A tryptophan on one of the target's helices is the most distinctive residue of this site, offering a broad aromatic face next to a cysteine-rich loop. The target is a 4Fe-4S ferredoxin-type domain-containing protein from Chloroflexota, possibly just one domain of it, and the binder is a nanobody. The structures and binding outcomes here are all computed, and none has been measured.

Target sequence: MTSIVRGIYQINVYKELCKACGLCVAWCPQDVLAADAEGYPITPHLAQCINCKLCERHCPDFAIEVIPPEVEVADVQSILHAR

Starting nanobody: QVQLQESGGGLVQAGGSLRLSCAGSGRTSSLEAMAWFRQAPGKEREFVSSIRLSRGSTVYRDSVKGRFTIARDNAANAVYLQMNSLKPEDTAVYYCAALDDDGYETYWGQGTQVTVSS

The predicted pose of the binder on its target:
């Protein structure tokens, strides 16, 4: 088994582009996203994001972006098994 | 191909209840999620609620939490939306949508009109 230590993905919502349609909310498999009272995506469960790309893929206005964390720590299990 | 058909729309007084159903046909065994969207005249289509078919987890827009319930029909090819405490602001054409299991294809129904009079 390979273990990777990850930071939390960040999600940017560009309200200037977003039409509050909620496709990203509807299709997020990890329940990361919710729709506020006006329909804009918010991230109440951000730590659950796995960067599956579904929100980006399905956004017709290109208003949502998933940003990787700055650093991924080395794979501890891979290092151990290489010996 | 998946075909979706909504039913159950109509006219109801404020404070009333209505139940929408969405029946799927075709290759429905490969669906991962289903959702309800709505569109009022002159406005963009907006998310109402969704359900992951495999695990049953649900998401709601804030303005309908506690009033609307999405649930899977026992037949497994359908979902319904129970709408209670309806308000004039809920007036819209309600659309059923589905996502296939690889996440690439979204299917849409034709819509059903819900009108809430004050």
């Amino acid at each position: 088994m390979t273990s990777i230590v990850r930071g939390i993905y960040q999600i940017n919502v560009y309200k200037e582009l977003c039409k509050a349609c909620g496709l990203c909310v509807a299709w997020c498999p990890q329940d990361v996203l919710a729709a506020d009272a006006e329909g804009y995506p918010i991230t109440p469960h951000l730590a659950q994001c796995i960067n599956c790309k579904l929100c980006e893929r399905h956004c017709p206005d290109f208003a949502i972006e998933v940003i990787p964390p700055e650093v991924e720590v080395a794979d501890v299990q891979s290092i151990l098994h290489a010996r | 191909q998946v075909q979706l058909q909504e039913s159950g729309g109509g006219l109801v007084q404020a404070g009333g209840s209505l139940r929408l159903s969405c029946a799927g046909s075709g290759r429905t065994s490969s669906l991962e999620a289903m959702a309800w969207f709505r569109q009022a005249p002159g406005k963009e289509r907006e998310f109402v609620s969704s359900i992951r078919l495999s695990r049953g987890s649900t998401v709601y827009r804030d303005s309908v939490k506690g009033r609307f319930t999405i649930a899977r029909d026992n037949a497994a090819n359908a979902v319904y939306l129970q709408m209670n405490s309806l308000k004039p602001e809920d007036t819209a054409v309600y659309y059923c949508a589905a996502l296939d299991d690889d996440g690439y294809e979204t299917y849409w129904g034709q819509g059903t009109q819900v009108t809430v009079s004050s």

Numbering runs sequentially along each chain, without an antibody scheme. The tryptophan is the target's W27, and the nanobody surrounds it with A33 and A35 from CDR1 and A97, L99 and T106 from CDR3. CDR2 reaches toward the target's P29 and D31, while framework residues F37, F47 and W108 cover the stretch from C21 to A26. Each round mutates the current lead, initially this starting nanobody.

## Round 1: S57K

On this prediction, S57K would make binding stronger. The CDR2 serine hydrogen-bonds to the target's D31, whereas lysine packs against that aspartate and forms a salt bridge. Charge pairing plausibly explains the gain, although CDR3 also adjusts, with Y104 moving from the target's R57 to L54 and H58. This variant becomes the current lead.

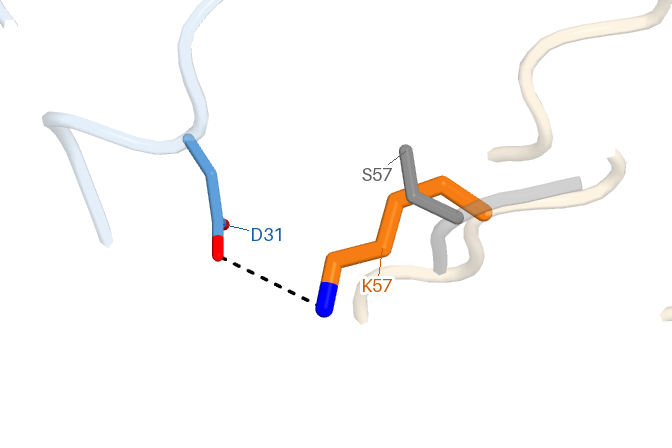
S57K beside the target's D31, with the old side chain gray, the new one orange and the target blue. Throughout, dashed lines are the polar contacts of just the one model drawn; the description keeps to bonds found in a majority of the models.

## Round 2: M34D + S50N + R52S

Swapping in M34D + S50N + R52S is predicted to leave a much weaker binder. In the lead, M34 grazes the target's W27, S50 rests on A26, and R52 hydrogen-bonds to the backbone of W27 and C28. The variant cannot be placed reliably. Serine probably lacks arginine's reach, but the three effects cannot be separated.

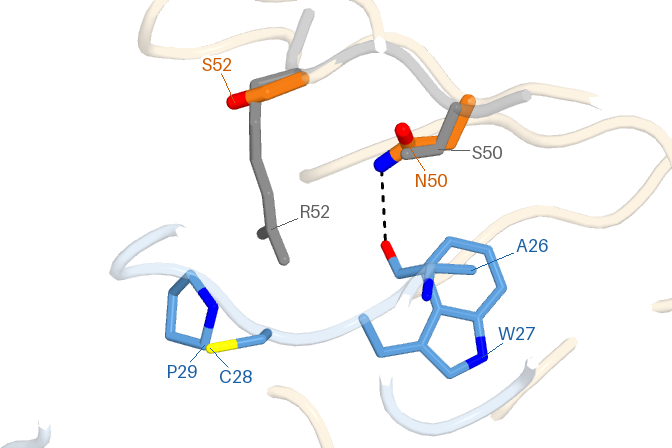
R52S and S50N with the target's A26, W27, C28 and P29.

## Round 3: A33I

According to the structural model, A33I sharply decreases binding. Both side chains pack on the target's W27, so the differences lie elsewhere. The nanobody's R52 trades its backbone hydrogen bond at W27 for one at P29, T106 loses its bond to W27, and Y104 its bond to H58. The branched side chain may unsettle its neighbours in this particular background.

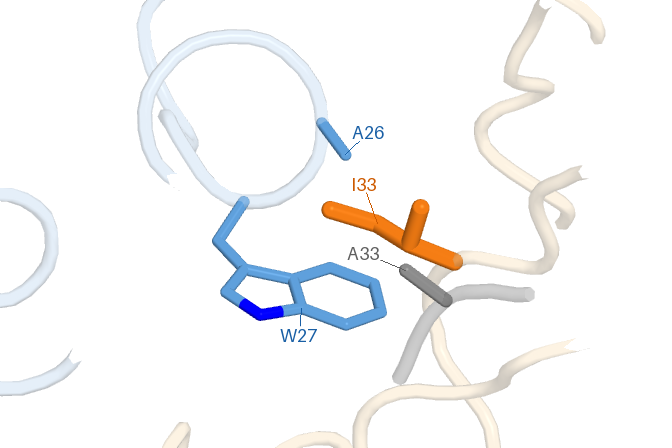
A33I with the target's A26 and W27.

## Round 4: R52L

Swap in R52L and the nanobody ends up a far weaker binder in the model. Arginine packs on the target's P29 and donates hydrogen bonds to the nearby backbone. Leucine has no side-chain donors, and no convincing complex emerges. This single mutation suggests that the long, polar side chain anchors CDR2.

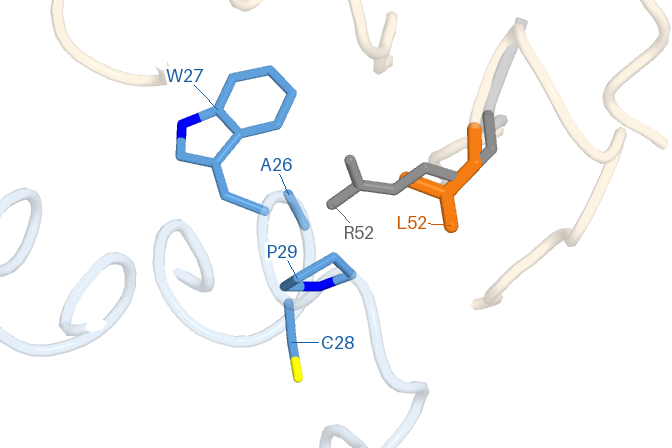
R52L with the target's A26, W27, C28 and P29.

## Round 5: S50L + G103D + Y104S

S50L + G103D + Y104S likely makes the nanobody a much looser binder than the current lead. The mutations add bulk against the target's A26, put an acid where the CDR3 backbone bonds to R57, and remove the ring lying on L54. With the docking uncertain, any of them could be responsible.

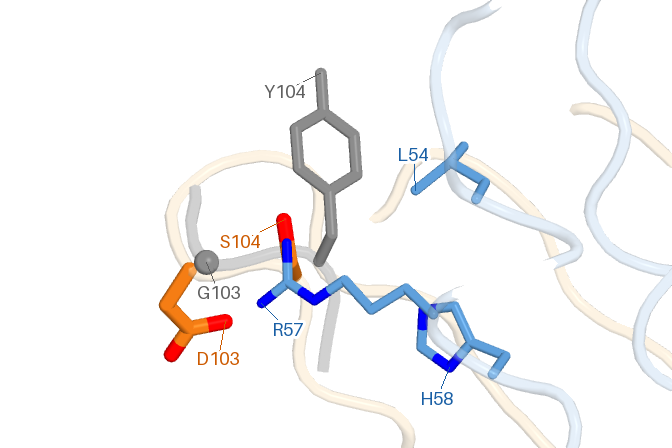
Y104S and G103D laid onto the lead's pose, with the target's L54, R57 and H58.

## Round 6: R52M + K57Q + Y104V

On this prediction, R52M + K57Q + Y104V would make binding much weaker. Methionine packs on the target's W27 and P29 but cannot make arginine's hydrogen bonds. Glutamine only brushes D31, losing the salt bridge, and valine sits loosely by R57 and H58. The nanobody's T106 also leaves W27. New hydrogen bonds from S50 and G103 apparently cannot compensate.

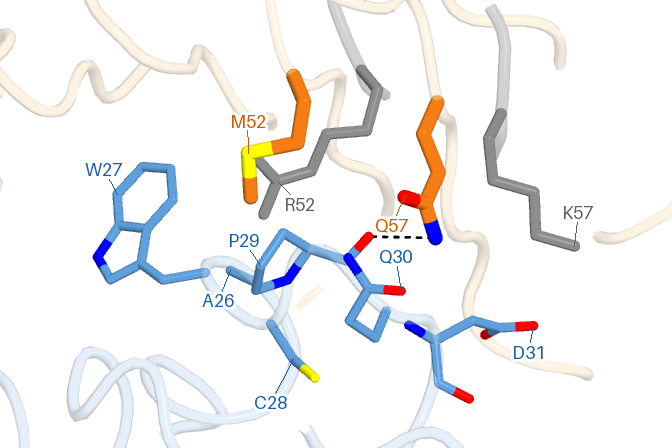
R52M and K57Q with the target's A26 through D31.

## Round 7: A35F

Swapping in A35F is expected to leave a much weaker binder. The CDR1 alanine lies directly against the target's W27, and with phenylalanine the model finds no dependable arrangement. The added ring probably takes up the space the tryptophan needs.

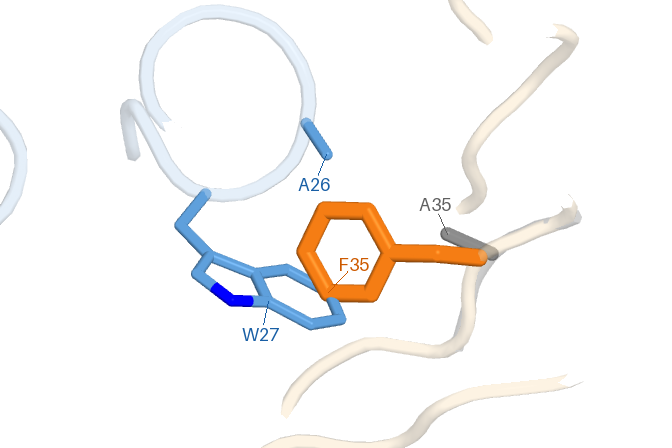
A35F laid onto the lead's pose, with the target's A26 and W27.

## Round 8: S50M

According to the structural model, S50M greatly decreases binding. Serine fits against the target's A26, while methionine alone is enough to leave the complex ill-defined. Asparagine and leucine here also appeared in poorly ranked variants, so I infer that there is little spare room.

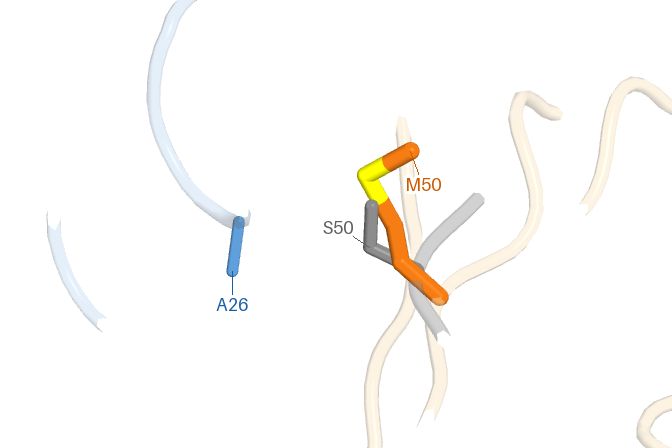
S50M beside the target's A26.

## Round 9: A35G + L99I + Y104V

Swap in A35G + L99I + Y104V and the nanobody ends up a weaker binder by prediction. Isoleucine keeps leucine's contact with the target's W27 and adds H58. Glycine, however, hardly reaches W27, and valine gives up tyrosine's packing on L54 and its backbone bond to H58. Thinner packing may explain the decline, though no mutation is isolated.

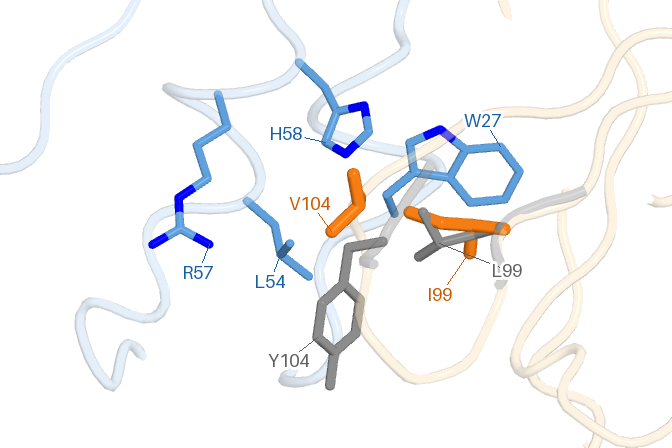
L99I and Y104V with the target's W27, L54, R57 and H58.

## Round 10: E32D + A35E + G103R

E32D + A35E + G103R likely makes the nanobody a far looser binder than the current lead. E32 only skims the target's P29, and G103 reaches R57 through its backbone. The variant has no settled orientation. I suspect the glutamate, which brings bulk and charge against the target's W27, but arginine near R57 could also contribute.

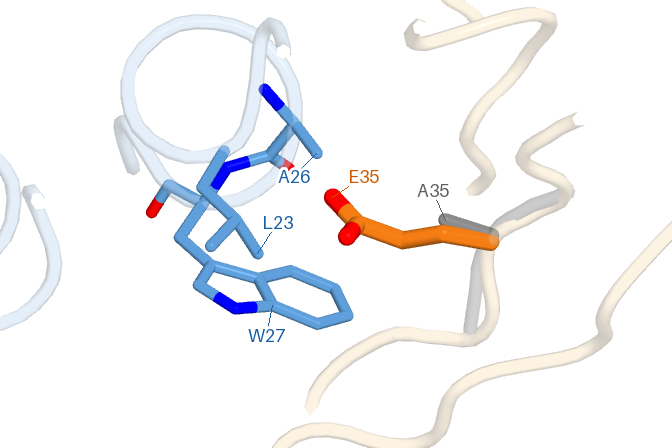
A35E laid onto the lead's pose, with the target's L23, A26 and W27.

## Round 11: A33L + S50H + L99G

On this prediction, A33L + S50H + L99G would make binding much weaker. A33 and L99 both pack on the target's W27, so one wall of its pocket grows while another is stripped away. Histidine meanwhile may crowd the target's A26. No trustworthy structure is available to distinguish these possibilities.

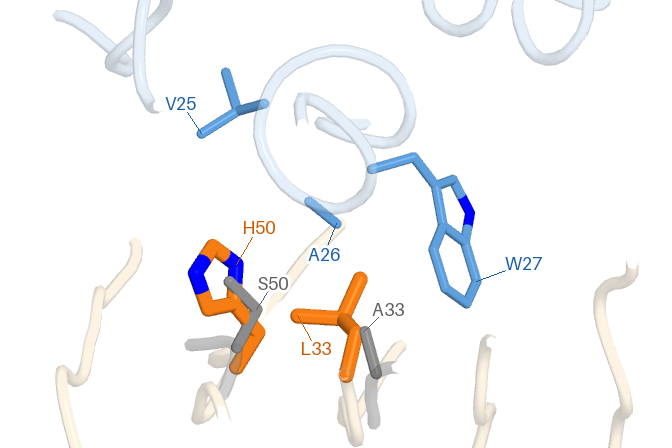
S50H and A33L with the target's V25, A26 and W27.

## Round 12: R55K + A97D + L99F

Swapping in R55K + A97D + L99F is predicted to leave a far weaker binder, with no clear docking. R55 hydrogen-bonds to the target's P29 backbone in the lead, while A97 and L99 line the W27 pocket. Burying an aspartate there looks costly, although the shorter lysine or bulkier phenylalanine may share the blame.

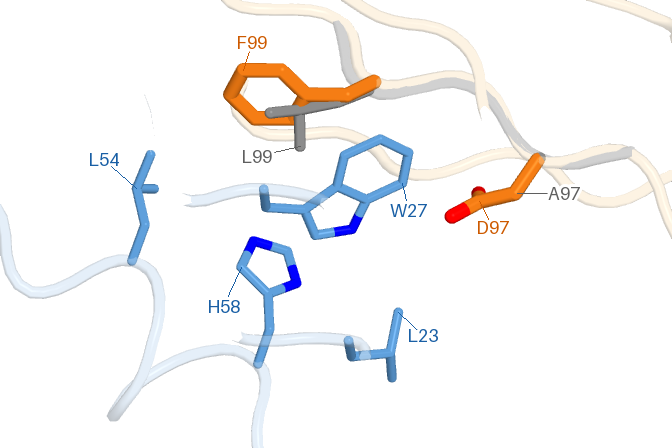
L99F and A97D laid onto the lead's pose, with the target's L23, W27, L54 and H58.

## Round 13: E32S + K57S + E105Y

According to the structural model, E32S + K57S + E105Y strongly decreases binding, and the placement becomes unreliable. K57S removes the salt bridge to the target's D31, yet the starting nanobody docks with that same serine. E32 is peripheral and E105 has no consistent target contact, so the contacts do not explain a drop this large.

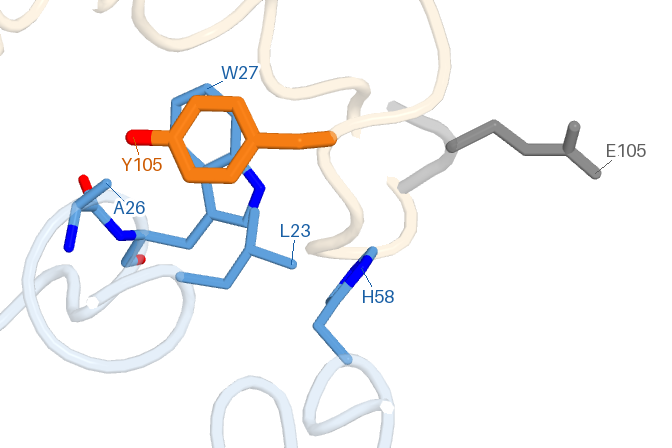
E105Y laid onto the lead's pose, with the target's L23, A26, W27 and H58.

## Round 14: R52Y + R55Y + L99F

Swap in R52Y + R55Y + L99F and the modelled nanobody ends up a much weaker binder. Both CDR2 arginines that bond to the target's W27–P29 backbone become stiff, uncharged rings, and the leucine against W27 grows. The model cannot settle on a complex, consistent with a need for arginine at 52, though that is not isolated here.

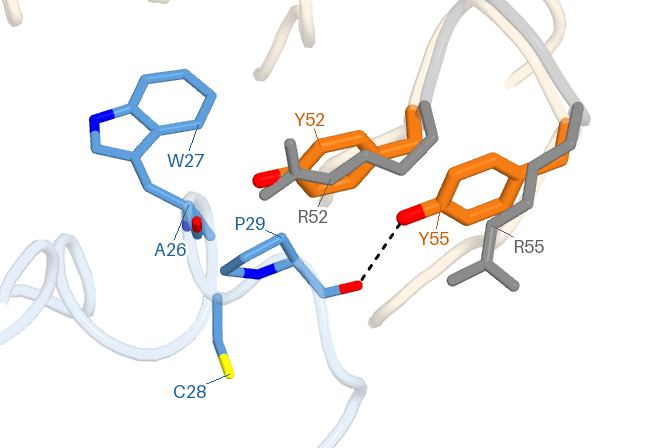
R52Y and R55Y with the target's A26, W27, C28 and P29.

## Round 15: V59I

V59I likely makes the nanobody neither tighter nor looser than the current lead. In CDR2, valine and isoleucine alike only graze the target's V25 and D31, so the extra carbon seems to find nothing useful. The mutation is not kept.

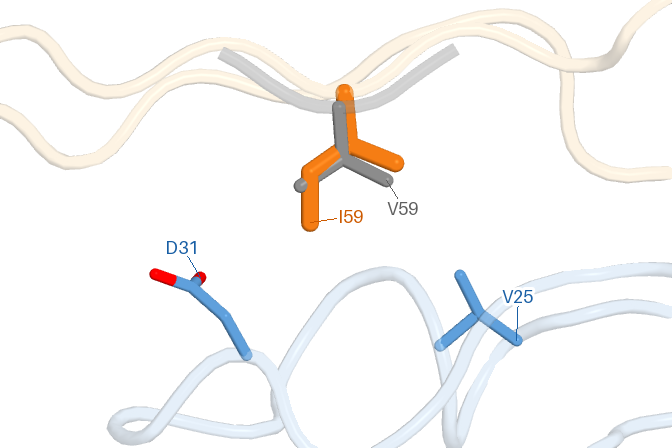
V59I with the target's V25 and D31.

## Round 16: A97V + L99M + Y104F

On this prediction, A97V + L99M + Y104F would make binding far weaker. These look conservative, but the first two reshape the CDR3 wall against the target's W27, and the third removes a hydroxyl near L54 and H58. The resulting pose is too uncertain to interpret. The pocket may be sensitive to shape as well as hydrophobicity.

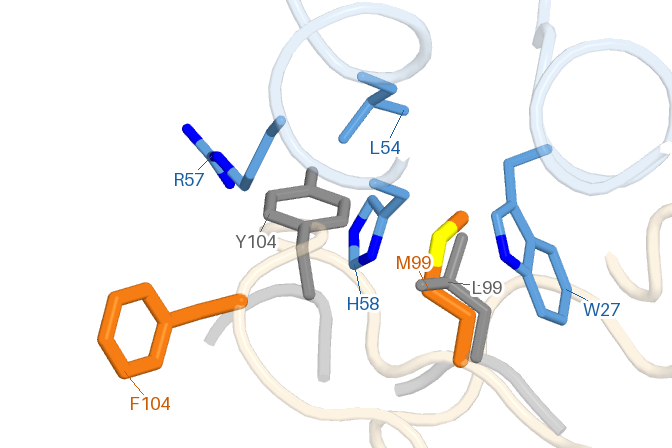
Y104F and L99M with the target's W27, L54, R57 and H58.

## Round 17: G103Q

Swapping in G103Q is expected to leave an about equally good binder. Glutamine keeps the backbone hydrogen bond to the target's R57, adds one to H58 and packs on L54. The position evidently accepts a side chain, but the extra contacts bring no clear gain, and the lead keeps glycine.

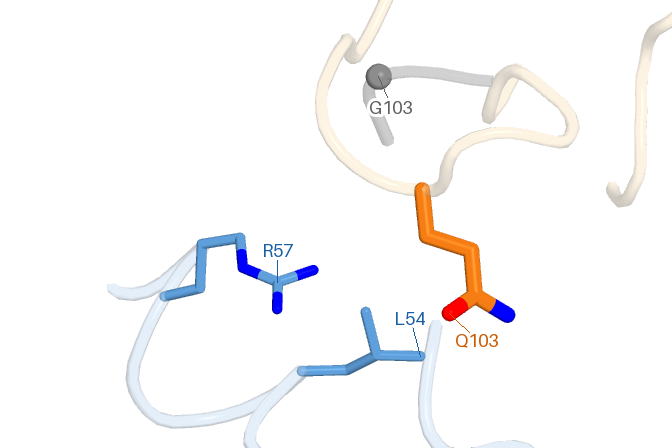
G103Q with the target's L54 and R57, the old binder laid onto the new pose.

## Round 18: A33I + S54R + K57S

According to the structural model, A33I + S54R + K57S increases binding, and this variant becomes the current lead. Isoleucine packs on the target's W27, as alanine did. The restored serine hydrogen-bonds to the target's D31, and the nanobody's R52 takes over the salt bridge. In CDR3, the backbone bond to the target's H58 passes from Y104 to G103.

Position 54 in CDR2 makes no steady contact before or after, so any benefit is presumably indirect, perhaps electrostatic. Since A33I alone was strongly unfavorable alongside K57, its effect appears to depend on CDR2, and the credit belongs to the combination.

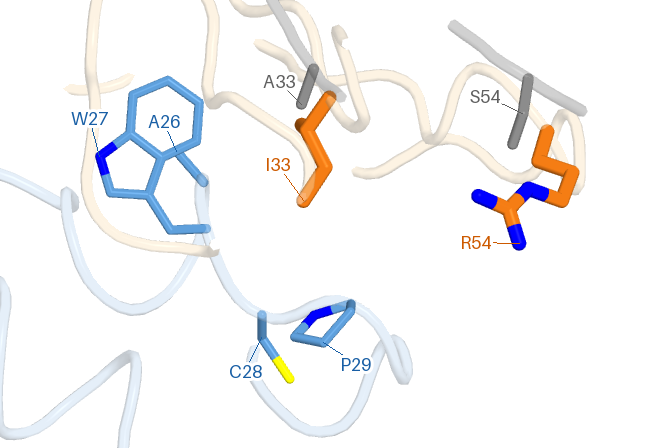
A33I and S54R with the target's A26, W27, C28 and P29.

## What the target wants

The best design overall comes from round 18. With position 57 back to serine, it differs from the start only by A33I + S54R. It is predicted to bind far better than the start, with moderate confidence in the interface.

Final nanobody: QVQLQESGGGLVQAGGSLRLSCAGSGRTSSLEIMAWFRQAPGKEREFVSSIRLRRGSTVYRDSVKGRFTIARDNAANAVYLQMNSLKPEDTAVYYCAALDDDGYETYWGQGTQVTVSS

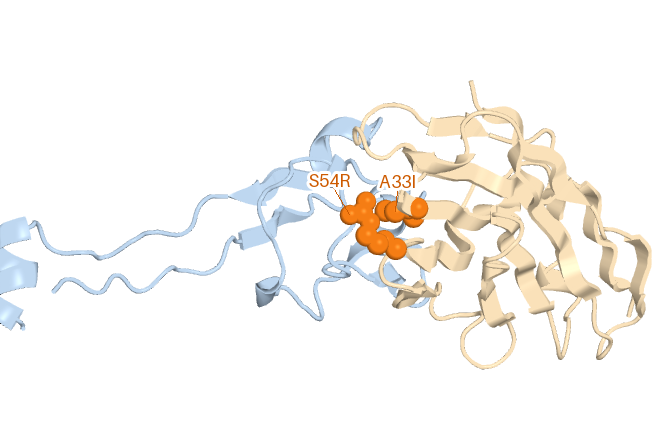
The final complex, with the target pale blue, the nanobody pale orange and side chains that differ from the start as orange spheres.

The predictions favor a close-fitting, largely nonpolar pocket for the target's W27, built from the nanobody's A35, A97, L99 and T106. Isoleucine at 33 is favored only in the company of R54 and S57. A small serine at 50 suits the target's A26, and the aromatic framework residues F37, F47 and W108, never varied here, cover the neighbouring surface.

The target's backbone around C28 and its acidic D31 call for hydrogen-bond donors and positive charge. Arginine at 52 supplies both in the final model, supported by R55 and S57, while lysine at 57 helps in the starting background. Binder positions 59 and 103 tolerate isoleucine and glutamine respectively, without benefit.

The clearest things to avoid, on these predictions, are bulk at 35 or 50 and a hydrophobic replacement for R52. Acids in the tryptophan pocket and changes to L99 or Y104 also look unpromising, although they were only tried in combinations.